# Design review of a nanobody against AF_1994

The target was the uncharacterized protein AF_1994 from Archaeoglobus fulgidus.

Target sequence: SVTVGHTTVYYTNVPDAKAEVLAGYLQEEFGFTSDTDILLSMSGNEYEVRIPSSYSSPSEVEESFKVYFALLASRVSEEVFFGSPVKLVLVTHQNDELFAVKNQYSFEKAGRVFVYFKGVDREQAFNLANYLESLVGENYDWDVIFEQSEGVYHVVPFVGINDASELTPEMENSYQSMATELEDVLGGDVVVHLVNFEGYEVAAFEG

Starting nanobody, numbered sequentially along the chain: QGQLVESGGGLVQPGGSLRLSCADAGSIFSSYYMAWYRQAPGKERELVARITSGDSTNYADFVKGRFTISRDNAKSTLYLQMNSLKPEDTAMYYCARVRYSGSSFGYDYWGQGTRVTVSA

Predicted structure:
């Protein structure tokens, strides 16, 4: 095993160095203040990371946490395992499975703006991350999905509102301006899709 | 720049009022709630109130209509208006950025805190 702070990783079929990077990454991400045991294994080409929680049953896990956890799988894949397939498993303290996800995206960042991308190149994802960081500053976390479909760039920022009734005219104007400006940044047609923390779309803006 | 700074705490008599402020409360683009938490000596930190980018609010049961969370986007400032204060409200009060609902598991950013003391 290897320990960083309060995070101990018990591992099989994984190099010591990668287990240590994982321990550090999860300690920083979760900020555990109590000793926490992570199980790491590799089967075939997929890493499995089992992360304990205080939840007792699957129904206790909020949808917003499941969305977060799914995005975390992509970050762990890229930041710890160099893009290798990753399965994250949320478990009880008895190691009973509550919820599992696999990485679905590549990952780029600027400051604390996190861009999860698929079907676009890394340079475009980096340009998107830098543009968004210019709007919010380096110390604000922002999760954004970035994809291309049928010649259109889809930029999907997660926003801190629950539904469309919470949109203000100021927000609408700001996101419309963003959609328009992103057509220059990305070099093509853009739609910006605002999603709530549960992953449901609350508005869309065409560039 | 992203640094949370609380103010407005102090000593007050039961039944009194205070207004707490938190500077640098975020952006309309932010994917976070803003929240107030409190921690009494020897107790765990607990949620008091939270507010979304769209001004939707939630309160802990113990608030019972006595506190109001609000924000001023032009000033990038979060507020907690506390009325009808009781001795059990004595605590350090912290503002926080909250990444997702229902859990402290989300690794929220915390301010330094401002002390509220309610004593006879």
């Amino acid at each position: 095993s290897v320990t960083v702070g309060h995070t101990t990783v018990y591992y099989t079929n994984v190099p010591d160095a990668k287990a240590e990077v994982l321990a550090g990454y999860l300690q920083e991400e979760f900020g555990f203040t109590s000793d926490t045991d992570i199980l790491l294994s590799m089967s075939g080409n997929e890493y499995e990371v089992r992360i304990p929680s205080s939840y007792s049953s699957p129904s206790e896990v909020e949808e917003s946490f499941k969305v977060y956890f799914a995005l975390l799988a992509s970050r762990v894949s890229e930041e710890v395992f160099f893009g290798s397939p990753v399965k994250l498993v949320l478990v009880t303290h008895q190691n009973d499975e509550l919820f599992a996800v696999k990485n679905q995206y590549s990952f780029e960042k600027a400051g604390r703006v996190f861009v999860y991308f698929k079907g676009v190149d890394r340079e475009q994802a980096f340009n998107l991350a830098n543009y968004l960081e210019s709007l919010v500053g380096e110390n604000y976390d922002w999760d954004v999905i970035f994809e291309q479909s049928e010649g259109v760039y889809h930029v999907v920022p997660f926003v801190g509102i629950n539904d469309a009734s919470e949109l203000t005219p100021e927000m609408e104007n700001s996101y419309q301006s963003m959609a328009t400006e992103l057509e220059d940044v990305l070099g093509g047609d853009v739609v910006v899709h605002l999603v709530n923390f549960e992953g449901y779309e609350v508005a869309a803006f065409e560039g | 720049q992203g640094q949370l700074v609380e103010s407005g705490g102090g000593l007050v008599q039961p039944g009194g009022s205070l207004r707490l402020s938190c500077a640098d409360a975020g952006s309309i683009f932010s994917s976070y709630y803003m929240a107030w938490y409190r921690q009494a000596p020897g107790k765990e930190r607990e949620l008091v109130a939270r507010i979304t980018s769209g001004d939707s609010t939630n309160y802990a049961d113990f608030v019972k209509g006595r506190f109001t969370i609000s924000r001023d986007n032009a000033k990038s400032t979060l507020y907690l208006q506390m009325n009808s204060l009781k001795p059990e409200d004595t605590a350090m009060y912290y503002c926080a950025r909250v990444r997702y609902s229902g859990s402290s598991f989300g690794y929220d950013y915390w301010g330094q805190g401002t002390r509220v003391t309610v004593s006879a």

All structures and outcomes here were computed predictions, untested by experiment.

Mutant 1. With binder isoleucine 28 changed to threonine and tyrosine 33 to tryptophan, the predicted hold on the target stayed equally poor. Neither this CDR1 mutant nor the starting design could be placed reliably on the target, so there were no contacts to interpret. The starting design remained the baseline.

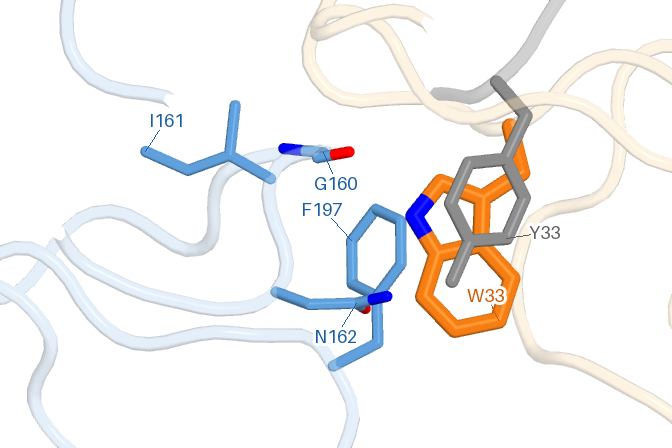
Tyrosine 33 to tryptophan, with the old side chain gray, the new one orange, and target Gly160, Ile161, Asn162 and Phe197 blue. These views use one predicted model apiece and draw its polar contacts as dashes; a bond that most other predictions lack is treated as absent in the text.

Mutant 2. Carrying tyrosine 32 to histidine in CDR1 and arginine 99 to tryptophan in CDR3, the binder was expected to fare as poorly as the baseline. Its position on the target remained uncertain, and both substitutions were dropped.

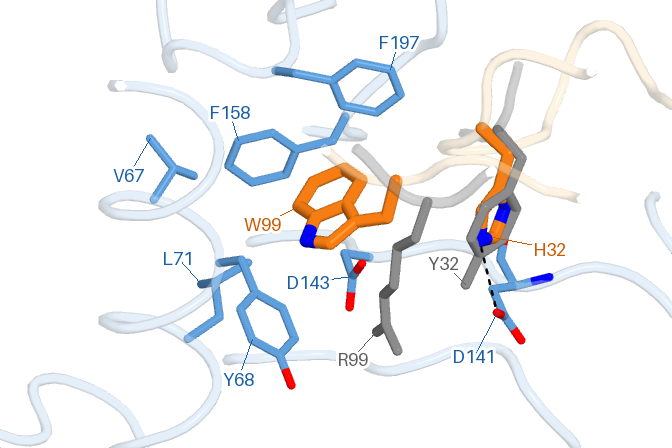
Arginine 99 to tryptophan and tyrosine 32 to histidine, with target Tyr68, Asp141, Asp143 and Phe197.

Mutant 3. With serine 27 to aspartate, isoleucine 28 to proline and tyrosine 107 to threonine applied, predicted binding was greatly enhanced. A credible complex appeared: in CDR1, Asp27 hydrogen-bonded to target Tyr140 and Pro28 rested against the same residue, while CDR3 Thr107 lay against target Tyr68. Aspartate is a good acceptor for a tyrosine hydroxyl, and proline may have steadied the loop, but the gain could not be assigned to any one substitution. All three entered the baseline.

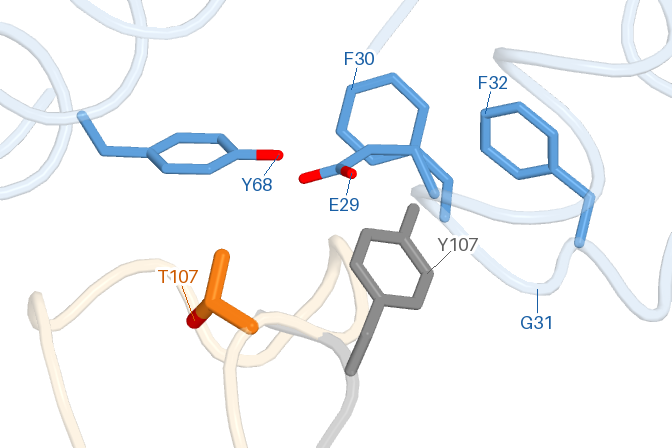
Tyrosine 107 to threonine, with target Glu29, Phe30, Phe32 and Tyr68.

Mutant 4. Modelled binding after tyrosine 32 to glutamine and glycine 106 to asparagine was slightly worse than that of the baseline. Binder Tyr32 had leaned on target Tyr140, whereas Gln32 hydrogen-bonded to the backbone of target Asp141. In CDR3, Gly106 had grazed target Phe30, and Asn106 added only a faint contact with Glu29. Other binder residues gained contacts with target Val136 and Tyr140, but CDR2 Thr52 lost its packing against target Glu166. The missing aromatic ring may have outweighed the gains, although the substitutions were not separated. Neither was kept.

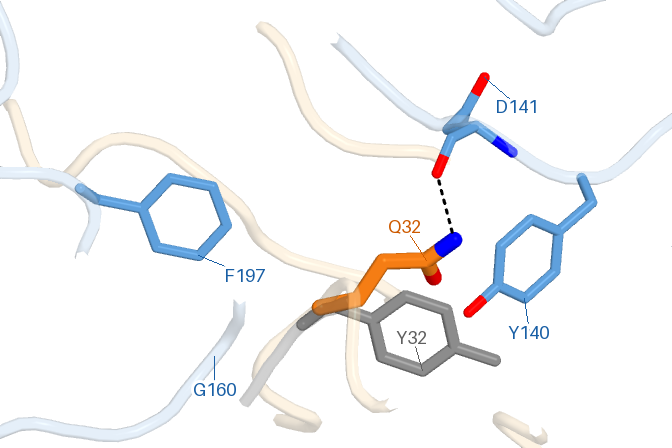
Tyrosine 32 to glutamine, with target Tyr140, Asp141, Gly160 and Phe197.

Mutant 5. Proline 28 to threonine and serine 104 to arginine: computed binding held steady against the baseline. Thr28 gave up the proline's contact with target Tyr140 and only brushed target Ser174, suggesting that the contact was dispensable. CDR3 residue 104 found no lasting partner as either serine or arginine. The baseline was unchanged.

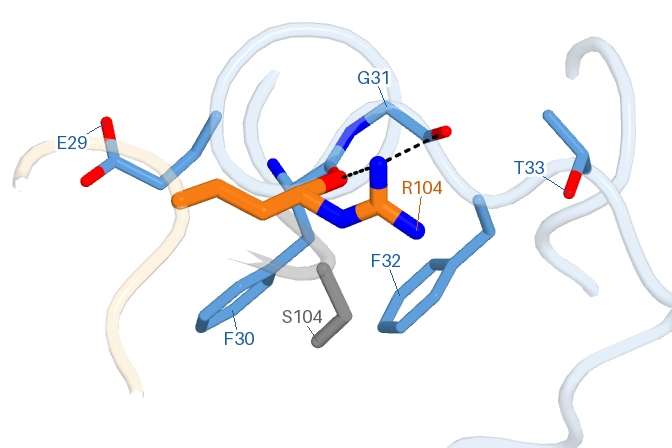
Serine 104 to arginine, with the old binder overlaid on the new pose, and target Glu29, Phe30, Phe32 and Thr33.

Mutant 6. With aspartate 27 changed to serine and proline 28 to threonine, the binder's predicted hold loosened. Ser27 still touched target Tyr140 but lacked the aspartate's hydrogen bond, and residue 28 moved from Tyr140 to target Glu170. Binder Thr52 again lost its packing against target Glu166. Since Thr28 had been tolerated in mutant 5, losing Asp27 was the likelier cause, perhaps because serine was too short to make the bond. Both substitutions were discarded.

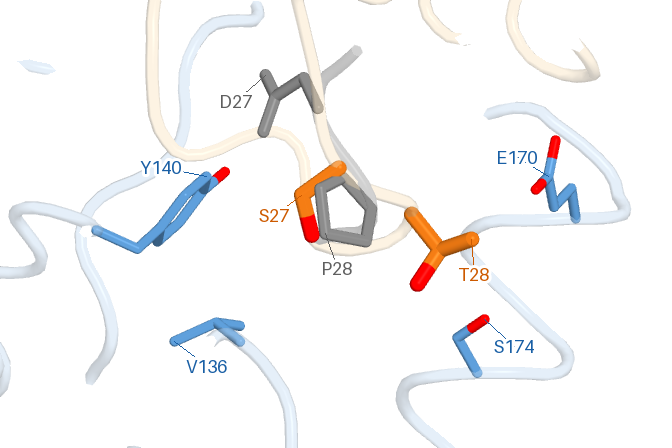
Proline 28 to threonine and aspartate 27 to serine, with target Val136, Tyr140, Glu170 and Ser174.

Mutant 7. With valine 98 to isoleucine and serine 101 to proline included in CDR3, the binder was expected to outbind the baseline. Residue 98 only skimmed target Phe197 in either form. Pro101 gave up the serine's side-chain hydrogen bond to target Ser64 and its contact with Glu62, but kept the backbone bond to Ser64 and settled against Phe197. Binder Tyr100 also gained target Val67, while binder Phe29 lost target Met178. Proline's nonpolar ring plausibly suited the aromatic surface and stiffened the loop, though it was never tried alone. Both substitutions joined the baseline.

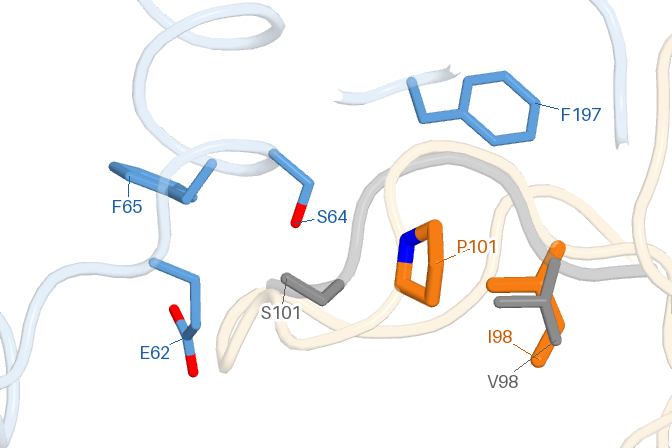
Serine 101 to proline and valine 98 to isoleucine, with target Glu62, Ser64, Phe65 and Phe197.

Mutant 8. With serine 103 to glycine applied, predicted binding was roughly maintained. This CDR3 serine had lightly touched target Tyr55, Glu62 and Phe65, whereas the glycine backbone hydrogen-bonded to Tyr55 and Glu62. Some packing was gained elsewhere, but binder Phe105 lost its seat against target Phe32, Ser53 and Phe65. A more flexible loop may simply have traded one set of contacts for another. The baseline kept Ser103.

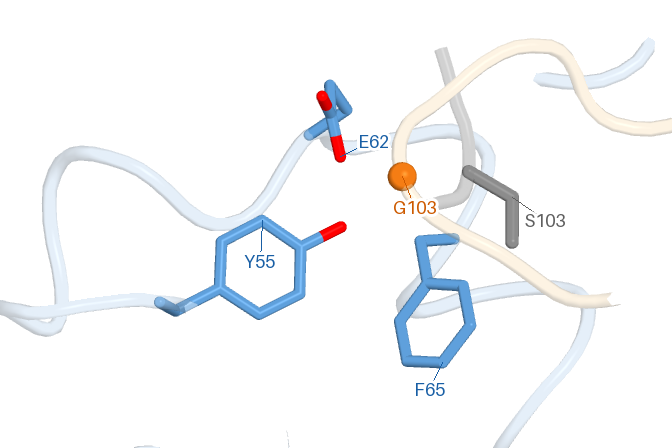
Serine 103 to glycine, with target Tyr55, Glu62 and Phe65.

Mutant 9. Modelled binding after serine 104 to threonine was on par with that of the baseline. Both small hydroxyl side chains lay against target Tyr55. Binder Ser103 gained a hydrogen bond to that tyrosine, while CDR1 lost bonds to target Tyr140 and Asp141, so the shifts may have cancelled. The substitution was not retained.

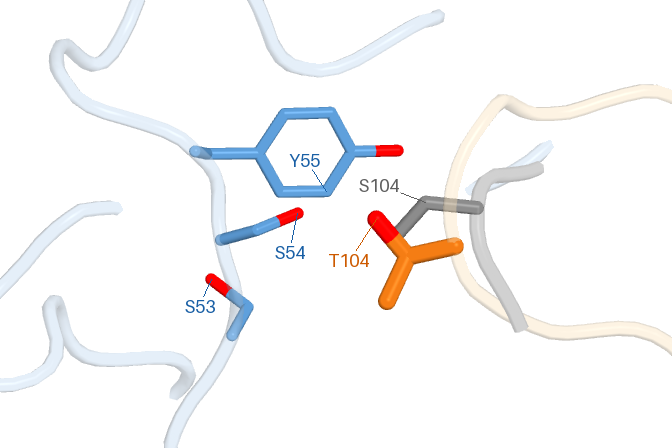
Serine 104 to threonine, with target Ser53, Ser54 and Tyr55.

Mutant 10. Serine 104 to arginine and glycine 106 to threonine: computed binding stayed level with the baseline. Arg104 preserved the contact with target Tyr55, hydrogen-bonded to the Ser54 backbone and formed a salt bridge with Glu60. Thr106 grazed target Phe30, where the glycine had by then made no stable contact. However, binder Tyr100 lost its packing against target Ser64, as did binder Pro101 against target Phe197, possibly offsetting the additions. The baseline stood.

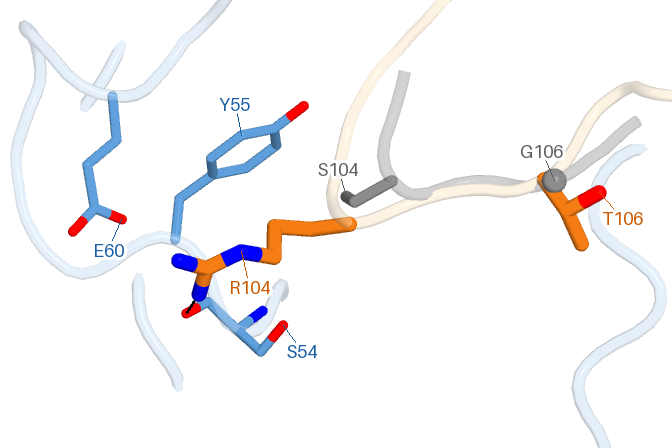
Serine 104 to arginine and glycine 106 to threonine, with target Ser54, Tyr55 and Glu60.

Mutant 11. With glycine 102 changed to serine, serine 103 to aspartate and glycine 106 to threonine, the predicted hold tightened slightly. Where Gly102 had made only glancing contacts, Ser102 hydrogen-bonded to target Tyr55 and pressed against Phe65. Asp103 bonded through its backbone to target Glu62, although this brought two negative charges together. Thr106 again brushed target Phe30, and binder Tyr100 gained packing against target Asp143. The added hydroxyl at 102 offered a plausible explanation, but its effect was not isolated. All three CDR3 substitutions were carried forward.

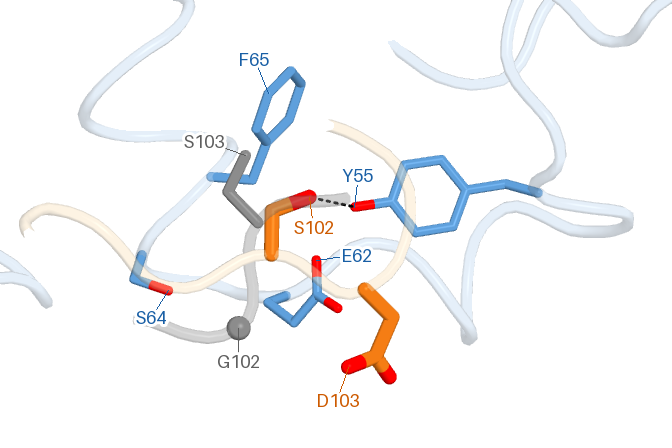
Glycine 102 to serine and serine 103 to aspartate, with target Tyr55, Glu62, Ser64 and Phe65.

Mutant 12. Carrying isoleucine 98 to valine, aspartate 103 to asparagine and serine 104 to arginine, the binder was expected to track the baseline closely. Residue 98 stayed at the margin of target Phe197. Asn103 removed the like-charge pairing with target Glu62 and added a side-chain hydrogen bond to it. Arg104 kept the serine's contacts with target Ser54 and Tyr55 and formed a salt bridge with Glu60. These seemingly favorable contacts did not explain the flat result, and nothing was adopted.

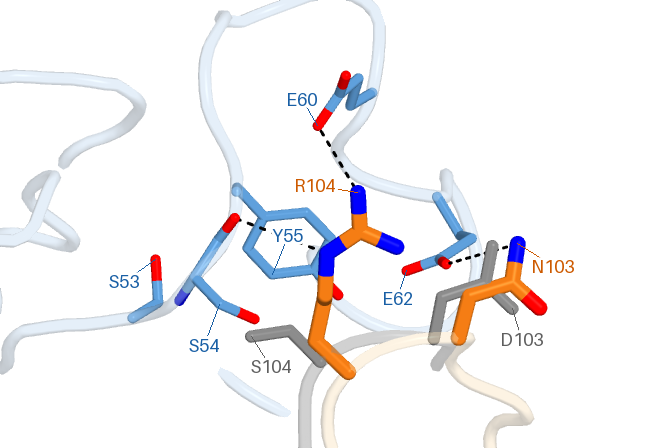
Serine 104 to arginine and aspartate 103 to asparagine, with target Ser54, Tyr55, Glu60 and Glu62.

Mutant 13. With isoleucine 98 to valine and serine 104 to arginine applied, binding was predicted to stay about the same. Val98, like isoleucine, scarcely reached target Phe197. Arg104 again paired with target Glu60 and stayed against Ser54 and Tyr55, but lacked the serine's bond to the Ser54 backbone. The salt bridge may only have repaid the cost of ordering and desolvating a long charged side chain. Neither substitution was kept.

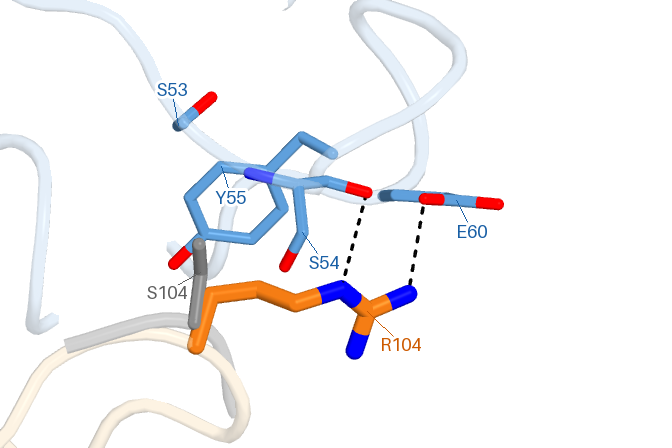
Serine 104 to arginine, with target Ser53, Ser54, Tyr55 and Glu60.

Mutant 14. Computed binding after serine 104 to tryptophan was comparable to that of the baseline. The large ring spread across target Phe30, Ser53, Ser54, Tyr55 and Phe65 but gave up the serine's hydrogen bonds to Ser54. Further contacts formed elsewhere, while binder Tyr100 lost its packing against target Asp143. Broader packing apparently replaced polar bonds without net benefit, and Ser104 was retained.

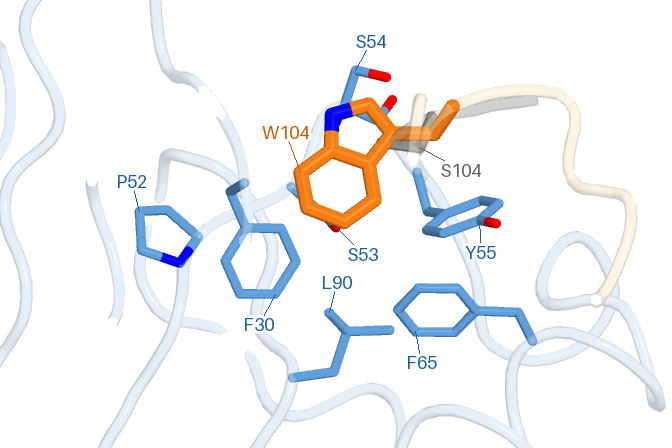
Serine 104 to tryptophan, with target Phe30, Ser53, Ser54, Tyr55 and Phe65.

The best design overall was mutant 11, which had a confidently modelled interface and was predicted to bind far better than the start. It had accumulated Asp27, Pro28, Ile98, Pro101, Ser102, Asp103, Thr106 and Thr107.

Final sequence: QGQLVESGGGLVQPGGSLRLSCADAGDPFSSYYMAWYRQAPGKERELVARITSGDSTNYADFVKGRFTISRDNAKSTLYLQMNSLKPEDTAMYYCARIRYPSDSFTTDYWGQGTRVTVSA

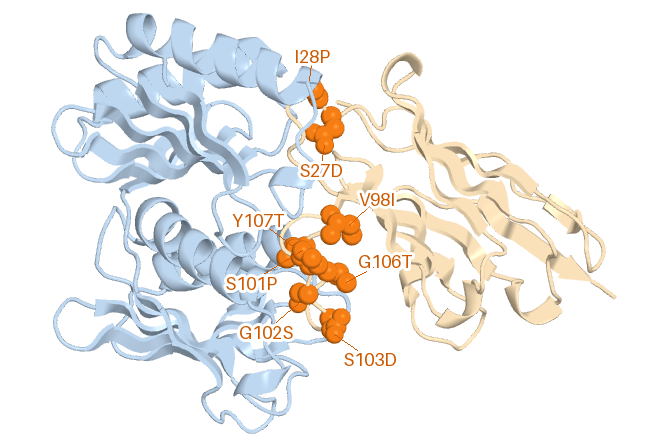
The final complex, with the target pale blue, the binder pale orange and side chains differing from the start as orange spheres.

The predictions favored a CDR1 gathered around target Tyr140, with an acceptor such as aspartate at binder position 27, hydrogen bonds from Ser30 and Ser31, and probably an aromatic ring at 32. Binder Phe29 sat among target Leu135, Val136, Trp142 and Tyr175, binder Tyr33 met target Asn162 and Phe197, and the CDR2 hydroxyls of Thr52 and Ser56 bonded to target Glu166.

In CDR3, the favored design paired Arg99 with target Asp143, set Tyr100 against target Val67, Tyr68, Leu71 and Phe158, and placed Phe105 among target Phe30, Phe32, Tyr55 and Phe65. Between those two binder aromatics, the predictions appeared to favor proline at 101 and, more tentatively, a small polar side chain at 102. Apart from Tyr32, the case for the original residues named here rested on modelled contacts alone.

Binder positions 28, 98, 103 and 104 tolerated alternatives, and neither positive charge nor bulk at 104 brought a predicted gain. The changes to avoid were removing the Asp27 hydrogen bond and, less clearly, the Tyr32 ring: each was part of a double substitution that altered the contacts with target Tyr140 and weakened predicted binding.